Mutational analysis of a nanobody designed against a streptococcal DHHA1 domain-containing protein

Target, a DHHA1 domain-containing protein from Streptococcus (possibly a single domain of it): AMSGIDATFVVSKNTQGYVSISARSRSKINVQRIMENMGGGGHFNLSAAQIKDLTVAEVTRKLNQEIIDEVIKKEEVIVE

Starting nanobody: EVQLVESGGGLVQAGGSLRLSCVASGITSSSLFMAWYRQPPGNERDWVATIVGSILMYADSVKGRFTVSRDNAKNTLYLQMNSLEPEDTATYYCWDDENEIWGQGTLVTVSS

In silico complex, binder last:
């Protein structure tokens, strides 16, 4: 197992042609908020989204931005 | 200037393993966001995996077979590739999002 990993996301394209994201976290990363921002939902540690009308590349870019925003936003709260 | 150099590619039989390395130089700190892409012969460059700090992202096609990791002390990004299949044949590229640069690529050929 890899120590120091807080969350993992898997991006796939389903048979109906829209893109699915599954997300799992250990304790520090709110994957529910990230997936809600992608149009999905779930629980703090286990969430998902399904996105239509975007390609895997477009979804991956949006997901990367949402992850970066979540990490930066958490650091801003801590520094406050 | 920042440069990325991939290594570790080669010819491997299906079911085999390879570990790719991407060494970053010219910057004193590692980018938060780094990724692996691959370009199969005659095709477009496809996303494989991303690491953002402690967060990992994978394309479904490689989940459970590939692992992305890094060693910040060595400014090196890794891709451990297990259970390789012929469709994994491609030139693998390292991407540094903060500096917006690609490496030269390292060729992986998986024979059946």

The site comprised a target strand (Ala7 to Ser12), nearby loops and a helix including Thr60, Leu63, Asn64, Ile67 and Ile68. Nanobody CDR2 paired with the strand through backbone hydrogen bonds, while nanobody Phe33 and Trp47 met the helix. Numbering is sequential along each chain, and residues belong to the nanobody unless assigned to the target. All structures and effects are model-based predictions, untested by experiment. Each variant was built on and compared with the baseline, the best design up to that point.

(1) Ser54→Asp/Leu56→Asn was a predicted downgrade to binding. In CDR2, Ser54 had hydrogen-bonded to target Asp6, and Leu56 had rested against target Ile5. The variant could not be placed reliably. Repulsion between the aspartates and loss of a hydrophobic contact were both plausible causes.

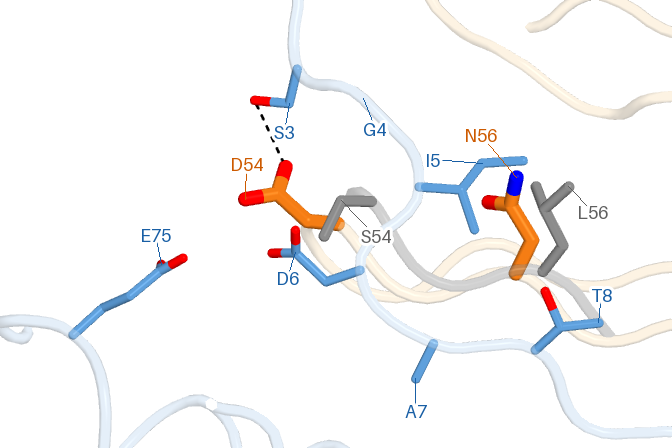
Ser54→Asp/Leu56→Asn near target Ile5 and Asp6, with old side chains gray, new ones orange and target residues blue. In every panel, a dashed line is a polar contact in that particular model; the description keeps to bonds found in a majority of the models.

(2) Following Ser54→Trp/Tyr58→Leu, the target was predicted to be bound about as well as by the baseline, which was retained. Trp54 gave up the serine's side-chain hydrogen bond but reached target Lys28 and added a backbone bond to target Ala7. Leu58 lost contact with target Thr8 while preserving the strand pairing.

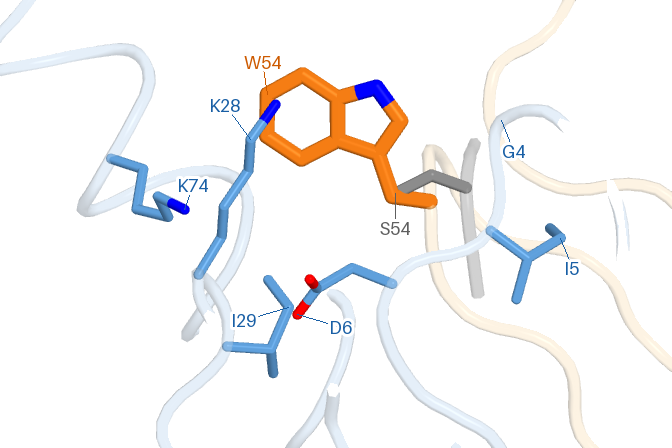
Ser54→Trp near target Asp6 and Lys28.

(3) Leu56→Glu/Met57→Phe was classified as strongly reducing predicted affinity. Met57 had lain between strand and helix, against target Phe9, Leu63, Asn64 and Ile67. No dependable complex emerged, and either a rigid ring there or a charge beside target Ile5 could have been responsible.

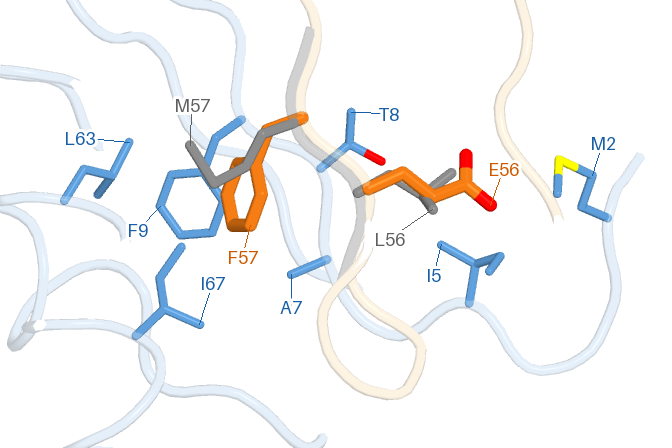
Leu56→Glu/Met57→Phe superimposed on the baseline pose, near target Ile5, Phe9 and Leu63.

(4) In the presence of Ile55→Val, modelled binding appeared essentially unaffected, and the baseline stood. Although one carbon smaller, valine still touched target Ala7, Phe9, Ile29 and Ile67, suggesting that this hydrophobic patch accepted either branched residue. Nearby Val52 gained contact with target Ile68.

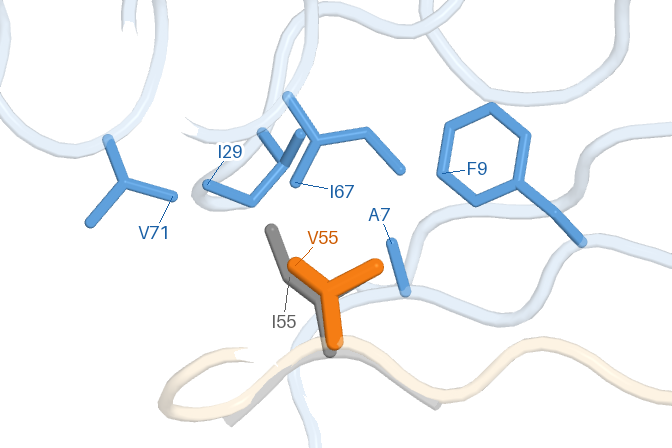
Ile55→Val among target Ala7, Phe9, Ile29 and Ile67.

(5) Once Phe33→Tyr/Leu56→Arg was introduced, the predicted interaction weakened. Phe33, in CDR1, had leaned on target Asn64 and Ile68. The mutations added a hydroxyl there and a charge beside target Ile5, both potentially costly to bury, but the new contacts were uncertain.

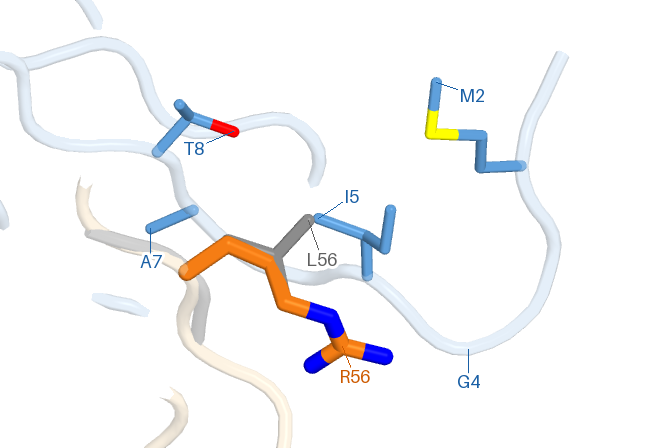
Leu56→Arg near target Ile5 and Thr8.

(6) With Ser54→Lys/Tyr58→Asp in place, the binder was predicted to underperform the baseline. Lysine could in principle pair with target Asp6, but no reliable geometry supported this. Aspartate, a poor strand former, may have disturbed the backbone bonds from position 58 to target Phe9 and Val11.

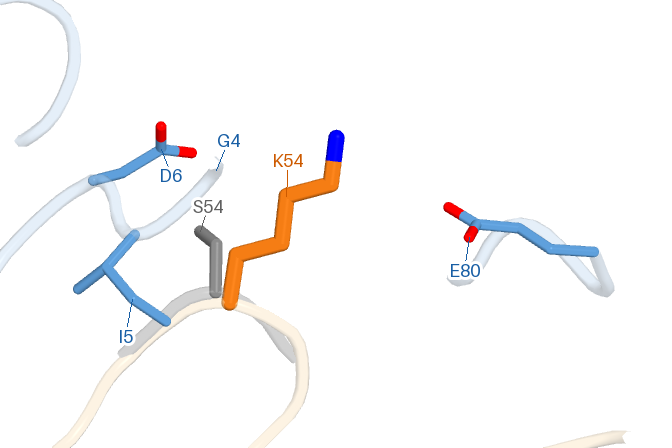
Ser54→Lys near target Ile5 and Asp6.

(7) Ile55→Phe/Met57→Tyr amounted to a large downgrade in computed binding. Both original side chains had contacted target Phe9 and Ile67. Two aromatic rings may have overfilled this shared space, although the variant's position was too uncertain to show it.

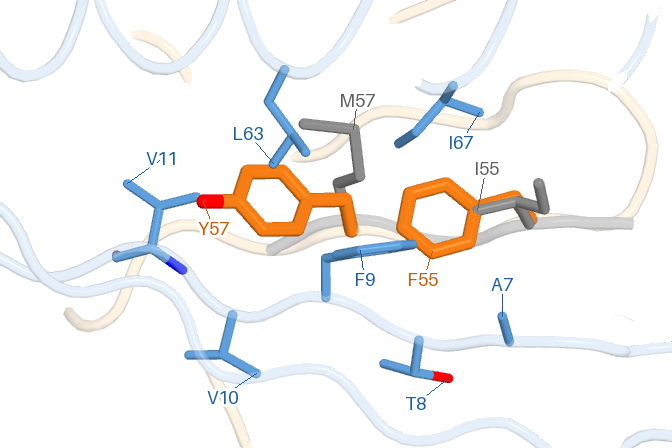
Ile55→Phe/Met57→Tyr superimposed on the baseline pose, near target Phe9 and Ile67.

(8) After Thr50→His/Met57→Ile, the target was expected to be bound about as well as before, and neither mutation was kept. Thr50, in CDR2, had only grazed target Asn64, whereas histidine hydrogen-bonded to it. Ile57 retained target Phe9 and Ile67 but lost target Leu63 and Asn64, so gain and loss may have cancelled.

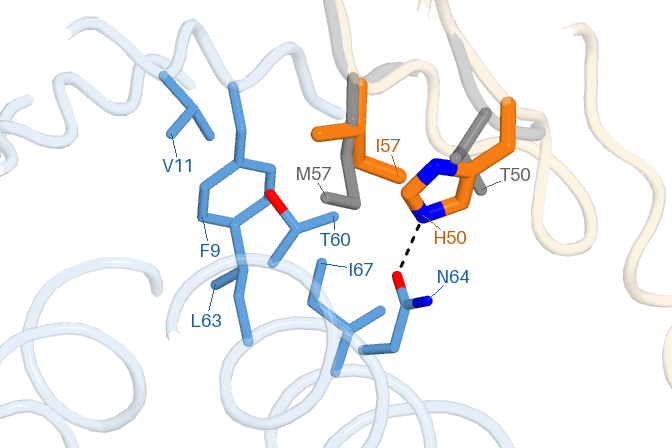
Thr50→His/Met57→Ile near target Phe9, Asn64 and Ile67.

(9) Ser54→Gly/Ala59→Pro was classed as affinity-reducing in the prediction, and its binding mode was unresolved. Glycine removed the hydroxyl available to target Asp6. Ala59 had scarcely touched target Val11, but proline may have distorted the backbone between Tyr58 and Asp60, both hydrogen-bonded to that valine.

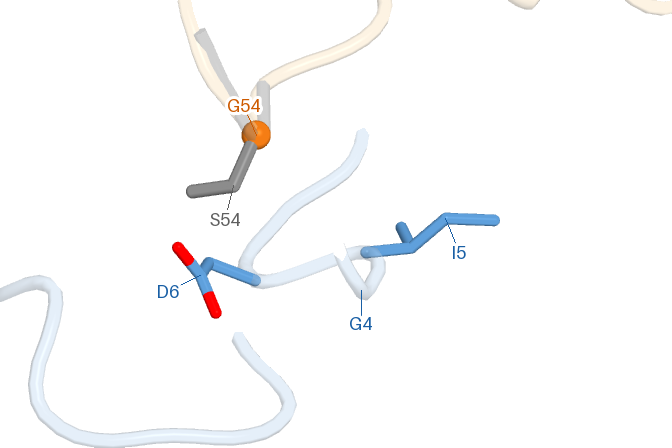
Ser54→Gly beside target Gly4, Ile5 and Asp6.

(10) With Leu56→Phe present, predicted binding appeared diminished. Leucine had contacted target Ile5 while its backbone paired with target Ala7 and Phe9. The ring could not be located with confidence, but this single mutation suggested that shape mattered here as well as hydrophobicity.

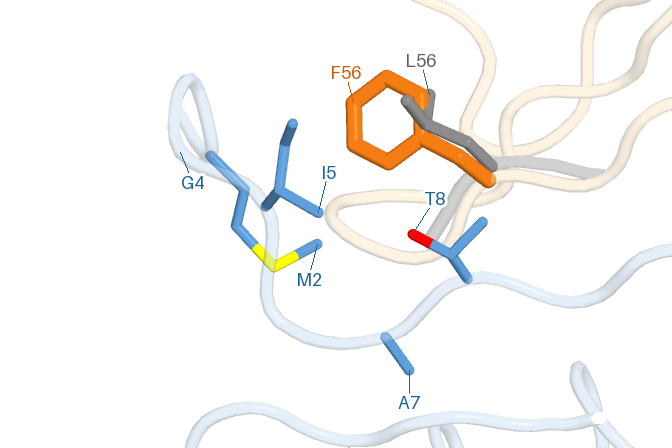
Leu56→Phe near target Ile5 and Ala7.

(11) Once Val52→Ile was introduced, the modelled interaction strengthened greatly, and this variant became the baseline. At this CDR2 position valine had reached only target Ile67, whereas isoleucine also met target Asn64 and Ile68. The extra carbon probably filled space against the helix, burying more nonpolar surface while preserving β-branching.

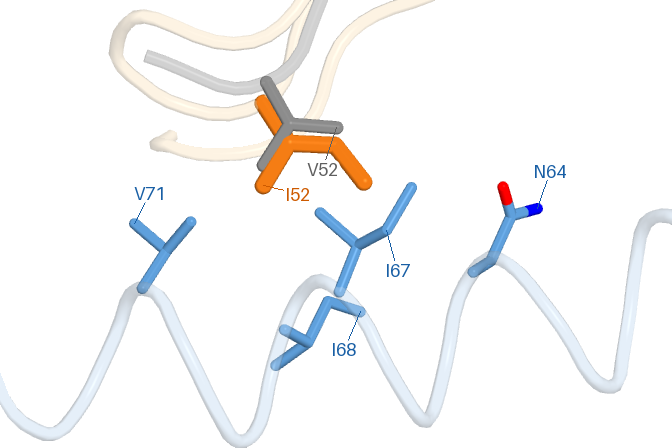
Val52→Ile against target Asn64, Ile67 and Ile68.

(12) Carrying Ile55→Thr/Leu56→Lys, the binder fell far below the new baseline in predicted binding. Ile55 had been surrounded by target Ala7, Phe9, Ile29, Ile67 and Val71, and Leu56 had adjoined target Ile5. No trustworthy arrangement was obtained. Polar replacements presumably suited these nonpolar partners poorly.

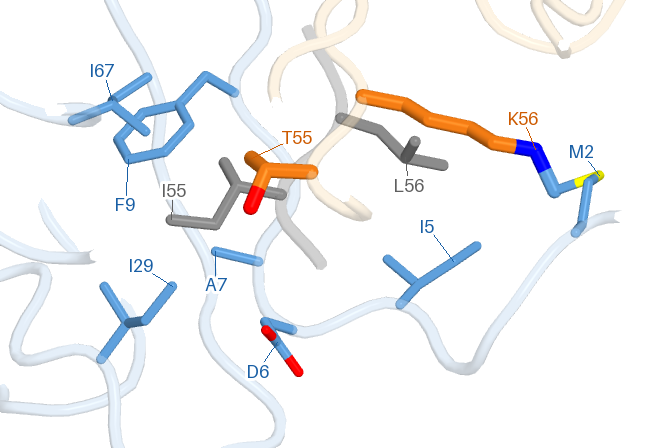
Ile55→Thr/Leu56→Lys near target Ile5, Phe9 and Ile29.

(13) Leu56→Glu/Met57→Arg represented a severe downgrade in expected binding and yielded no well-defined complex. Charges replaced the hydrophobic side chains that had met target Ile5 on one face of the paired strands and target Phe9, Leu63 and Ile67 on the other. Stripping water from either charge may have been costly.

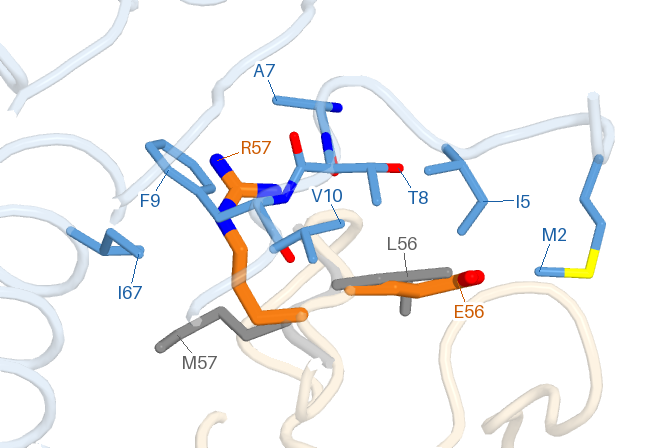
Leu56→Glu/Met57→Arg superimposed on the baseline pose, near target Ile5, Phe9 and Ile67.

(14) Following Gly53→Arg/Tyr58→Phe, the target was predicted to be bound better, and both mutations were carried forward. Gly53, in CDR2, had lacked a consistent partner, and arginine only brushed target Val71 and Ile72. Phe58 reproduced the tyrosine's backbone bonds and its contact with target Thr8. These small differences did not clearly explain the gain.

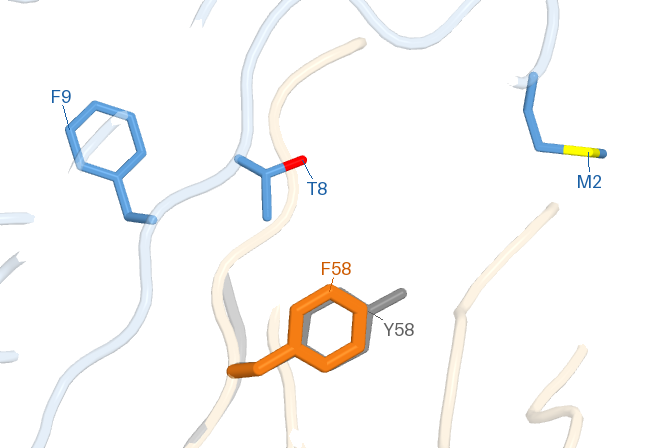
Tyr58→Phe near target Thr8 and Phe9.

(15) Met57→Lys was computed to be strongly affinity-reducing. Methionine had nestled against target Phe9, Leu63 and Ile67, and the variant had no reliable placement. Because lysine is also long and flexible, its charge in these hydrophobic surroundings was the likeliest cause.

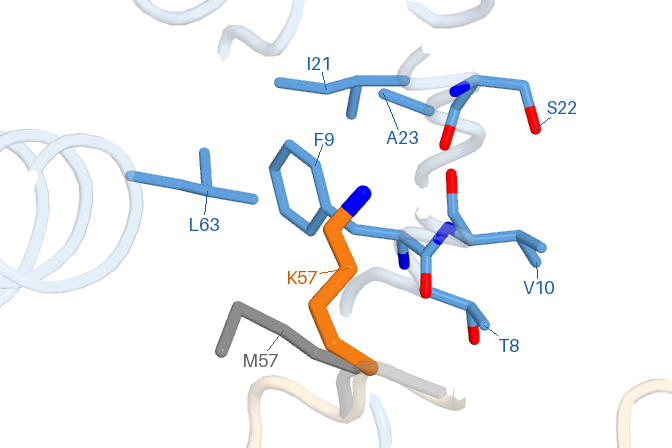
Met57→Lys superimposed on the baseline pose, near target Phe9 and Leu63.

(16) In the presence of Ile55→Val/Met57→Phe, modelled binding appeared greatly diminished. Val55 lost target Ile29 and Val71, while Phe57 kept the methionine's partners and added target Asn64. Valine alone had been neutral on an earlier baseline (variant 4), so suspicion fell on the bulkier ring or on the combination.

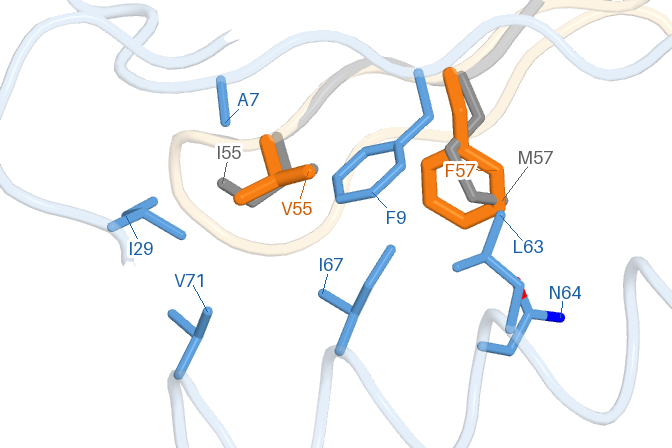
Ile55→Val/Met57→Phe among target Phe9, Ile29, Leu63 and Ile67.

(17) On introduction of Met57→Ile/Phe58→Leu, the predicted interaction strengthened, giving a new baseline. Ile57 maintained contact with target Phe9, Leu63 and Ile67, and Leu58 kept its backbone bonds but released target Thr8. The contacts alone did not account for this result. Isoleucine's rigidity and strand preference may have helped, although each residue had earlier appeared in a neutral pair (variants 2 and 8).

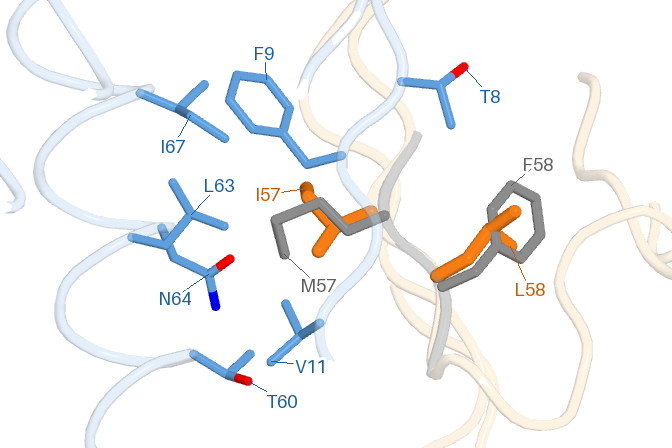
Met57→Ile/Phe58→Leu near target Thr8, Phe9, Leu63 and Ile67.

(18) With Thr50→Phe in place, the binder underperformed the baseline in predicted affinity. Threonine had skimmed target Asn64, whereas the ring lay against both it and target Thr60. Arg53 gained target Val71 and Leu58 gained target Thr8, but Ile52 lost target Ile72. The added bulk may have shifted CDR2 into a less favorable fit despite the new contacts.

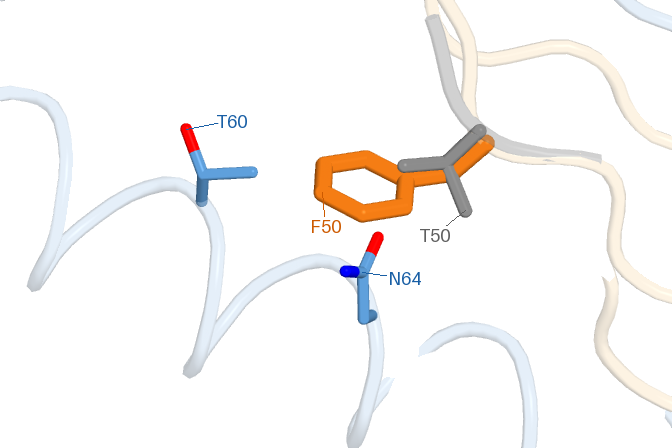
Thr50→Phe beside target Thr60 and Asn64.

The best design was variant 17, which differed from the start by Val52→Ile/Gly53→Arg/Met57→Ile/Tyr58→Leu and was predicted to bind far better. In its confidently modelled interface, Ile52 and Arg53 both touched target Ile72, and Arg53 formed a salt bridge with target Glu75.

Final nanobody: EVQLVESGGGLVQAGGSLRLSCVASGITSSSLFMAWYRQPPGNERDWVATIIRSILILADSVKGRFTVSRDNAKNTLYLQMNSLEPEDTATYYCWDDENEIWGQGTLVTVSS

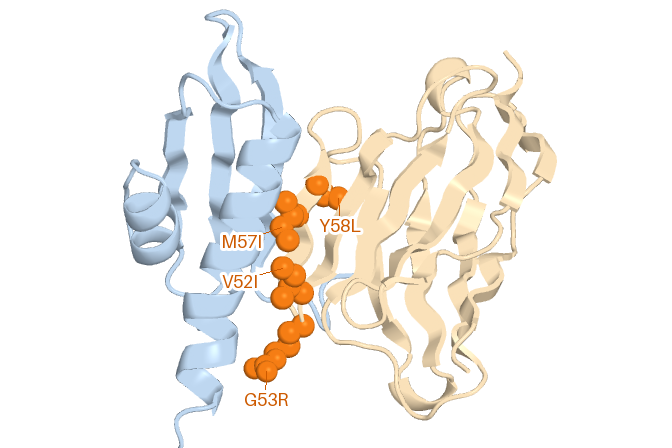
The final complex, with the target pale blue, the nanobody pale orange and side chains differing from the start as orange spheres.

Overall, the predictions favored a binder that paired its backbone with the target strand through positions 54, 56, 58 and 60 and presented aliphatic side chains to the adjoining helix. Isoleucine at 52, against target Asn64, Ile67 and Ile68, gave the only gain traceable to a single mutation. The patch around target Phe9 and Ile67 suited isoleucine at 55 (or valine, in the starting design) and isoleucine or methionine at 57. Leucine was preferred at 56, beside target Ile5, as every variant replacing it fared worse. Position 58 accepted tyrosine, phenylalanine or leucine, consistent with a mainly backbone role. Arginine at 53 complemented target Glu75, although its contribution was never isolated, and Phe33, Trp47 and Lys63 supplied flanking contacts. The predictions argued against charged or polar residues at 55 to 57, aromatic rings in that stretch and phenylalanine at 50, with the firmest evidence coming from the single mutations Leu56→Phe, Met57→Lys and Thr50→Phe.